# Fitting a helical minibinder to a tRNA methyltransferase

A phenylalanine sits on a loop of the tRNA 5-hydroxyuridine methyltransferase from Bacilli, an aromatic ring in a site crowded with charged side chains. That site was the target for a 75-residue minibinder with three helices.

Target sequence: MEQDAYLQSLLPSSTGPFAHMEAYAEEKNIPIMEPAGIHFLMQLIRMHRPERILEIGTAIGYSALRMLEASPESKVVSIERDENRYRDAQHFINKQGAEDRVHLLFGDALELKEEVRKEGSFDFLFIDAAKGKYEEFFHLYEPLLSEGAVIVSDNVLFKGYVADDSHADKRMAKIARKIRNFNNWLVQNPDYHTTIVPIGDGVAITIKK

Starting binder sequence: DDDDEDSDDEDDLDRAIMAFIRYYDRAKRRAGGGSSPAELEKMLDEFIAWLAKEFGLPPEEVAEIRRDLERAFSQ

The two are predicted to dock like this:
Amino acid sequence: MEQDAYLQSLLPSSTGPFAHMEAYAEEKNIPIMEPAGIHFLMQLIRMHRPERILEIGTAIGYSALRMLEASPESKVVSIERDENRYRDAQHFINKQGAEDRVHLLFGDALELKEEVRKEGSFDFLFIDAAKGKYEEFFHLYEPLLSEGAVIVSDNVLFKGYVADDSHADKRMAKIARKIRNFNNWLVQNPDYHTTIVPIGDGVAITIKK
Amino acid sequence: DDDDEDSDDEDDLDRAIMAFIRYYDRAKRRAGGGSSPAELEKMLDEFIAWLAKEFGLPPEEVAEIRRDLERAFSQ
Repeated sequence: MEQDAYLQSLLPSSTGPFAHMEAYAEEKNIPIMEPAGIHFLMQLIRMHRPERILEIGTAIGYSALRMLEASPESKVVSIERDENRYRDAQHFINKQGAEDRVHLLFGDALELKEEVRKEGSFDFLFIDAAKGKYEEFFHLYEPLLSEGAVIVSDNVLFKGYVADDSHADKRMAKIARKIRNFNNWLVQNPDYHTTIVPIGDGVAITIKK
Repeated sequence: DDDDEDSDDEDDLDRAIMAFIRYYDRAKRRAGGGSSPAELEKMLDEFIAWLAKEFGLPPEEVAEIRRDLERAFSQ
């Protein structure tokens, strides 16, 4: 058994509402974290025990609800710009009775800074899958982070294409290049300590110096 | 080379493609018996049809994305 297959065999099976959300996301091709990635994120949450989490990219609310499973006393502010995903997220959050602990904001994260500022400061920032906008999200929202805040960026390795796109055609290579540019910027930034780990689709963990 | 389109639709398209690649690879893998070639082809057909409608893509772009995915999966 390959090491990755062995490690995946050790992950707990999802049950109840999380199994339903995972099946729904697969059926609708909605991007949610890989099983290894989400359980790693949950462990970071258990270790850090954040009071207030900012999430950029709610999708259907899966990672928000998983983070609340890991830290039931936390609160989440989550931003989603796709109306269908936003409605899905409201549905699943309400179904789990978590509407008092997840504040959904509908809109473009680049335009919502003042709305987010009204919620206070954050000691955990979770940024969904890499694109050319991750650096802008970082600049925009890092000032709302409290001292000691942890920043997690998901999907920074894109199935290994970021490291080696020799087998990628032009669209895959374009996606990989955007992520590689972000990774280089983040790791070389003198204001941060960043470690990238090959778990799930790749996770970057960043702390301000 | 730095053709970074910043439209929300391009970001959503890229994320949909990345998610599909992950789900396709998962269906192909062992544990519990991987999907047959016919089932994988059906998955691709359905994704491409959905993608074309969801993003309003012209047929030429749809065909290009399909070819890109087929090459990615054949490697």

All structures and binding changes described here are a computational model's predictions, not experimental observations.

The phenylalanine was target F158, and at the start the binder's first helix laid M18 and I21 against it. The second helix touched target N29, while the third ran past target D169, R171 and M172. Each new design was made from the best design so far and compared with it.

## The third helix and target R171

The first design carried I65R, in the third helix, and was disfavored by the calculation. The isoleucine had only grazed target R171, and its replacement put a positive charge beside that arginine. Salt bridges from binder E61 to target R171 and from binder R71 to target D169 also disappeared. Charge repulsion was a plausible cause.

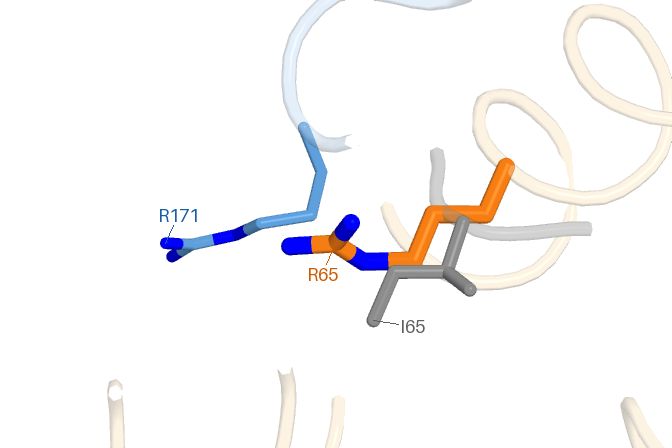
I65R beside target R171, with the old side chain in gray, the new one in orange and the target in blue. Here and below, any dashes link polar atoms that lie close in one sampled model; the text counts only contacts that most of the models share.

D68E, one turn along the helix, left the prediction about where it was. The aspartate had rested against target D169, close to a charge of its own sign. The longer glutamate still touched D169 and reached target R171 for a salt bridge. That looked like better chemistry, but it brought no clear gain, and the starting design stayed.

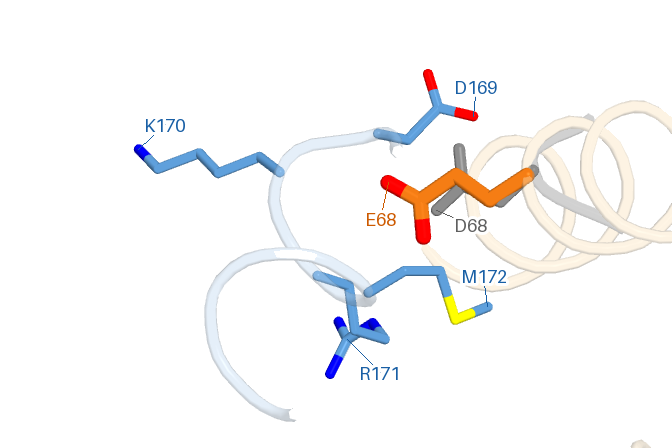
D68E with target D169, K170, R171 and M172.

## The hydrophobic patch and its flanks

The calculation strongly disfavored M18F, in the first helix. Methionine had nestled against target F158 and I175, whereas the phenylalanine version could not be placed reliably on the target. Both side chains are hydrophobic, so shape was the likelier problem: a flexible methionine can bend into spaces that exclude a rigid ring.

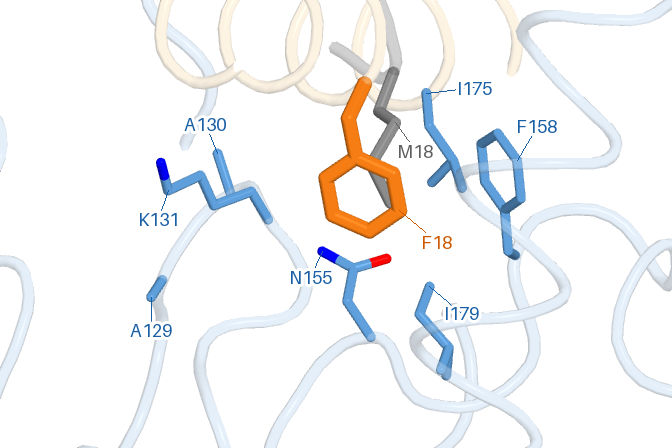
M18F among target N155, F158, I175 and I179.

In the second helix, W50Q was neither favored nor disfavored. Tryptophan had made only glancing contact with target N29, while glutamine formed hydrogen bonds to N29 and to the backbone of target K28. Such bonds compete with bonds to water, which may explain why they added so little. The tryptophan was retained.

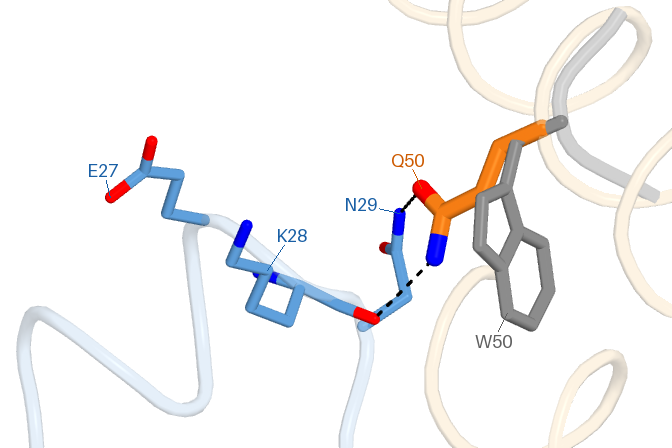
W50Q near target E27, K28 and N29.

The third-helix pair I65R+L69R was heavily disfavored by the calculation. Binder L69 had leaned on target M172, and I65 had lain at the edge of target R171; with both arginines present, no dependable bound arrangement emerged. I65R alone had done less harm, suggesting that trading the hydrophobic leucine for another positive charge compounded the damage.

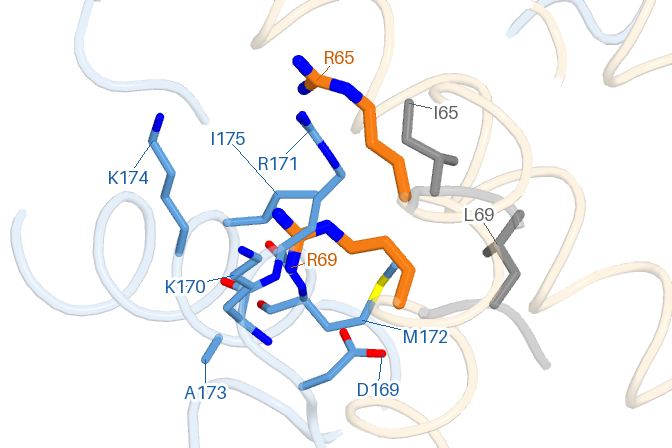
I65R+L69R laid onto the earlier design's pose, with target D169, R171, M172 and I175.

## Behind the contact surface

F73L, near the end of the third helix, was favored by the calculation. Neither phenylalanine nor leucine kept up any contact with the target, so the interface contacts did not explain the gain. The smaller side chain may have changed how the binder's own helices settled together. This became the best design so far, and L73 was carried forward.

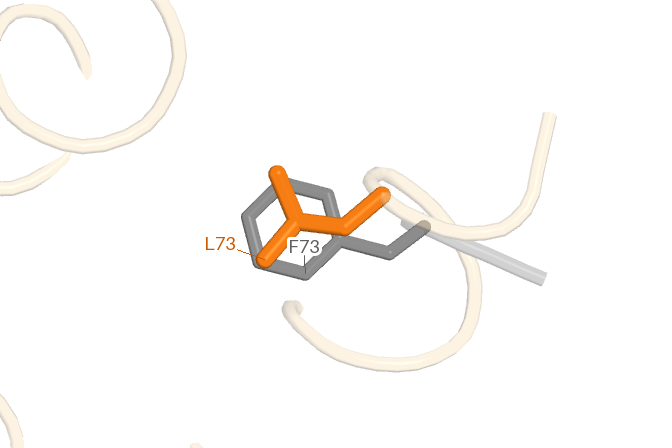
F73L, with no target residue near enough to be drawn.

## Along the first helix

The calculation disfavored R22P. Arginine had formed a salt bridge with target D201, lain against target E34 and donated a hydrogen bond to the backbone of target I32. Proline merely touched D201. Losing those polar interactions probably mattered, and proline, which lacks the backbone hydrogen that holds a helical turn together, may also have strained the helix.

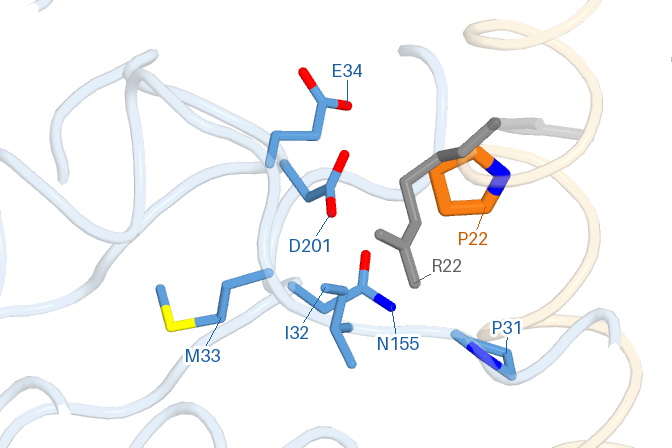
R22P with target P31, I32, E34 and D201.

M18F came up again, now alongside L73, and was once more strongly disfavored. This time the complex could be modelled. Methionine had contacted target F158, I175 and I179, but the ring met target N155 and F158, leaving both isoleucines behind. The salt bridge between binder D14 and target K178 was lost too, consistent with a ring that fitted the patch poorly.

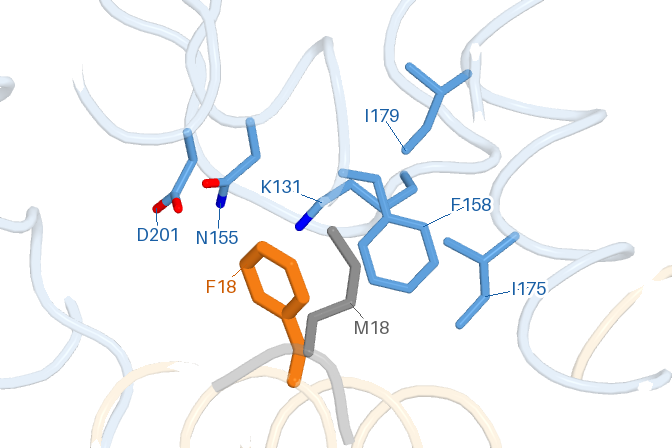
M18F with target N155, F158, I175, I179 and D201.

D14R, a charge reversal one turn earlier, was disfavored by a wide margin. Aspartate had paired with target R171 and K178 while resting against target I175. With arginine there, the calculation found no convincing placement for the binder. A positive side chain between those basic residues would be expected to turn attraction into repulsion.

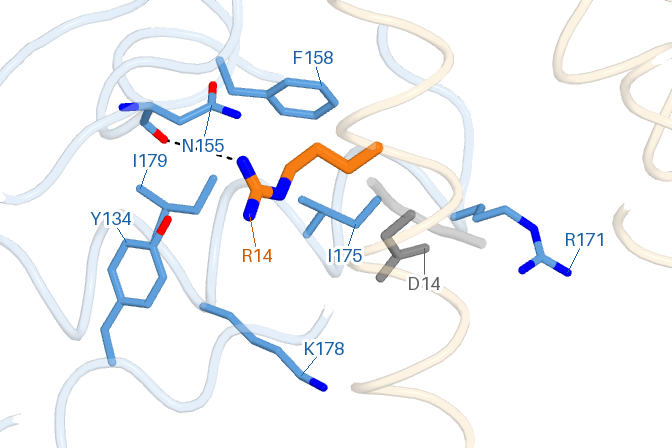
D14R among target F158, R171, I175 and K178.

The next design carried Y23R, and the calculation favored it. Tyrosine had spread across target A25, E26 and N29 and bonded to the backbone of target I30. Arginine kept the E26 contact and made a hydrogen bond to N29. Elsewhere, binder A72 gained a backbone hydrogen bond with target K159, while binder R22 let go of target I32 and E34.

A flexible hydrogen-bond donor may have suited this polar edge better than a ring, although it formed no salt bridge with target E26. R23 joined L73 in the best design so far.

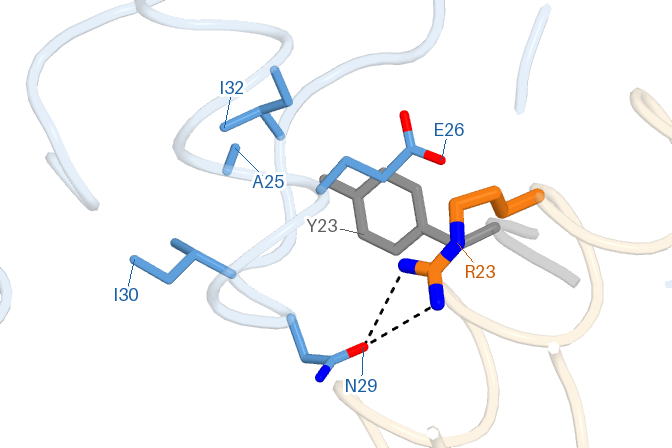
Y23R beside target A25, E26, N29 and I30.

A16V made no appreciable difference to the calculation. Alanine had no lasting contact with the target, and the larger valine reached target P31. Meanwhile, binder R71 lost its salt bridge to target D169, and binder A72 lost touch with target Y161. The gains and losses may have cancelled, and the substitution was not kept.

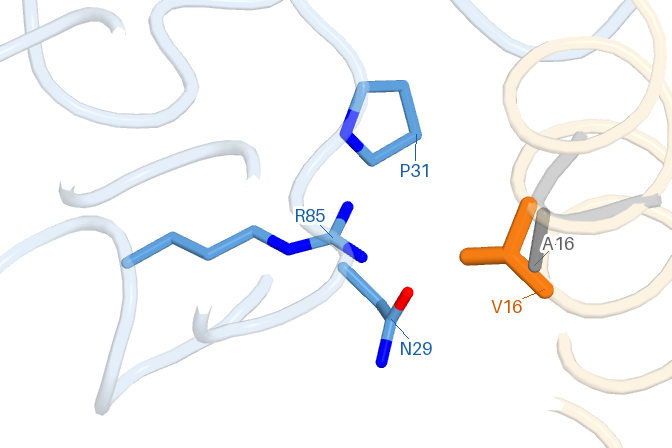
A16V near target N29, P31 and R85.

## The loop around target D169

Together, the third-helix substitutions D68E+R71H were favored by the calculation. E68 still touched target D169, but without the close approach of like charges seen with aspartate, and it added a hydrogen bond to the backbone of target R171. H71 stayed against D169, replacing the arginine's salt bridge with a hydrogen bond.

The pair may have fitted this loop with less charge conflict. D68E alone had been neutral in an earlier background, and R71H was never tried alone, so neither could take sole credit. Both were carried into the best design so far.

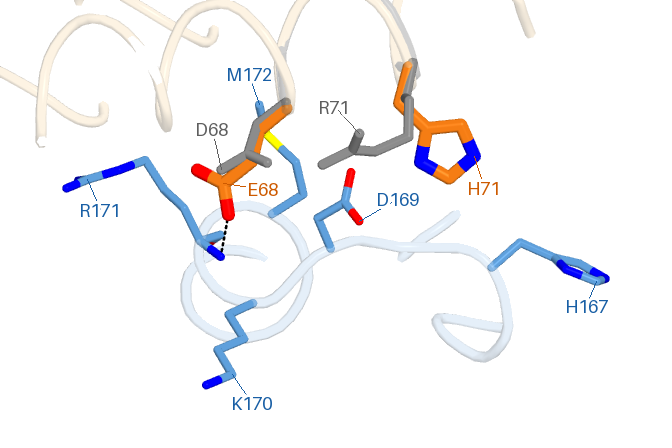
D68E+R71H with target H167, D169, R171 and M172.

## The edges of the interface

D11E+W50F, spanning the first and second helices, came out about level with the best design so far. Glutamate preserved the aspartate's contact with target A130 and its salt bridge to target K178, adding hydrogen bonds to the backbone of target K131 and G132. Phenylalanine sat against target N29, as tryptophan now did. The extra bonds brought no clear predicted benefit, and neither substitution was adopted.

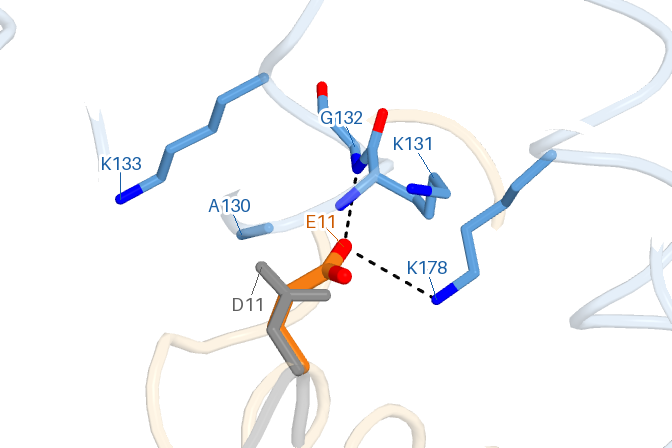
D11E beside target A130, K131, G132 and K178.

The calculation was indifferent to Q75M, at the binder's C-terminal tip. Glutamine had brushed target K159, Y161 and H167, and methionine settled against Y161. Methionine often pairs well with aromatic rings, but a chain end may be too mobile to profit much. Q75 stayed.

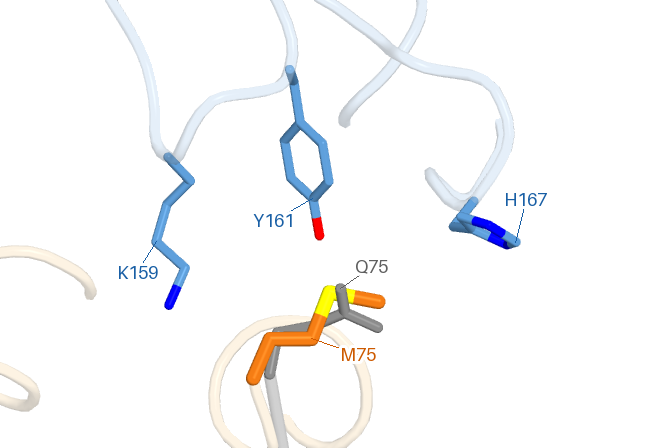
Q75M with target K159, Y161 and H167.

On its own, W50F was neither favored nor disfavored, and it was set aside. The smaller ring lay against target N29 just as the larger one had. Taken with the earlier glutamine result, this suggested that the position was tolerant of both size and polarity.

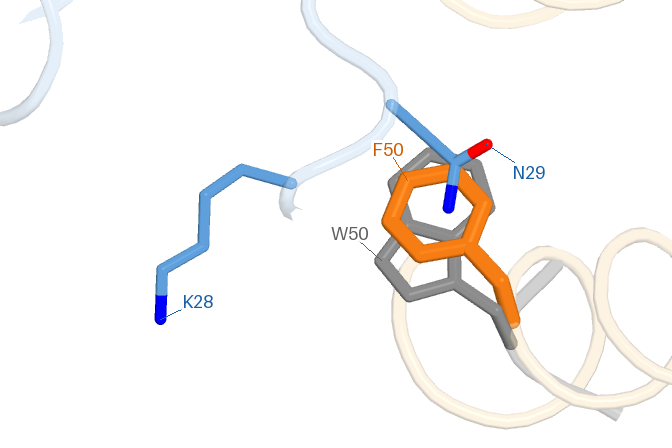
W50F next to target K28 and N29.

## The first helix and target K178

D14W was sharply disfavored by the calculation. Tryptophan made hydrophobic contact with target M172 and I175, but gave up the aspartate's salt bridges to target R171 and K178. The binder shifted, separating its I17 from target M172, its M18 from target I175 and its D11 from target K178. Arginine and tryptophan both removed a negative charge and added bulk, so a small acid appeared to suit this spot.

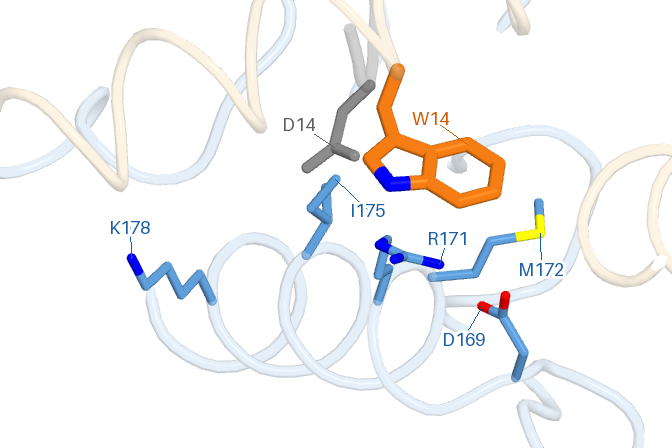
D14W among target R171, M172, I175 and K178.

D11E by itself left the calculated outcome essentially unchanged. Like aspartate, glutamate touched target A130 and paired with target K178, and its extra length allowed a hydrogen bond to the backbone of target G132. Either acid seemed able to do the job, and D11 remained.

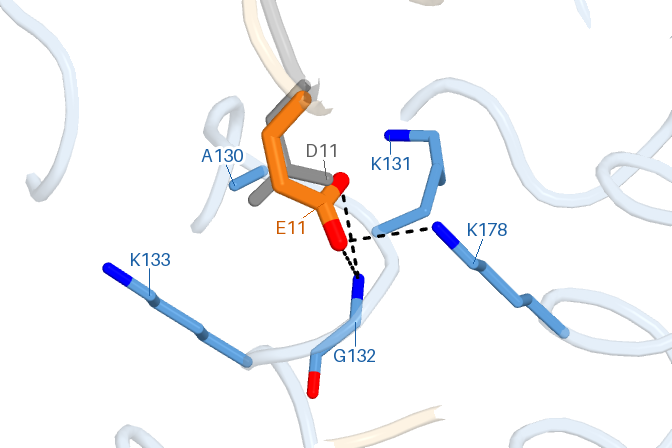
D11E with target A130, G132, K133 and K178.

## The interface as a whole

The best design overall carried Y23R+D68E+R71H+F73L. The calculation strongly favored it over the starting design and modelled its interface with confidence.

Its sequence: DDDDEDSDDEDDLDRAIMAFIRRYDRAKRRAGGGSSPAELEKMLDEFIAWLAKEFGLPPEEVAEIRRELEHALSQ

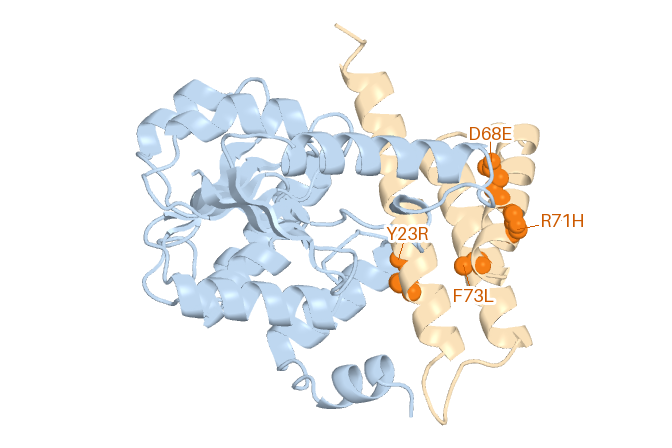
The whole final complex, with the target in pale blue, the binder in pale orange and the side chains changed from the start as orange spheres.

The predictions favored a binder with a hydrophobic center and well-matched charges around it. At the center, a flexible methionine at binder position 18 lay against target F158 and I175, supported by binder I17, I21 and L69 around target M172. Binder position 14 called for a small acid facing target R171 and K178, and an arginine at binder position 22 paired with target D201.

Around that center, the calculation preferred arginine at binder position 23, beside target E26 and N29, and the combination of binder E68 and H71 at target D169. It also preferred leucine to phenylalanine at binder position 73, away from any steady contact. Binder positions 11, 16, 50 and 75 tolerated the replacements tried, but extra contacts there did not improve predicted binding.

The changes to avoid, according to the predictions, were a rigid ring at binder position 18, a bulky or positive residue at 14, proline at 22, and arginine at 65 near target R171, especially together with another at binder position 69.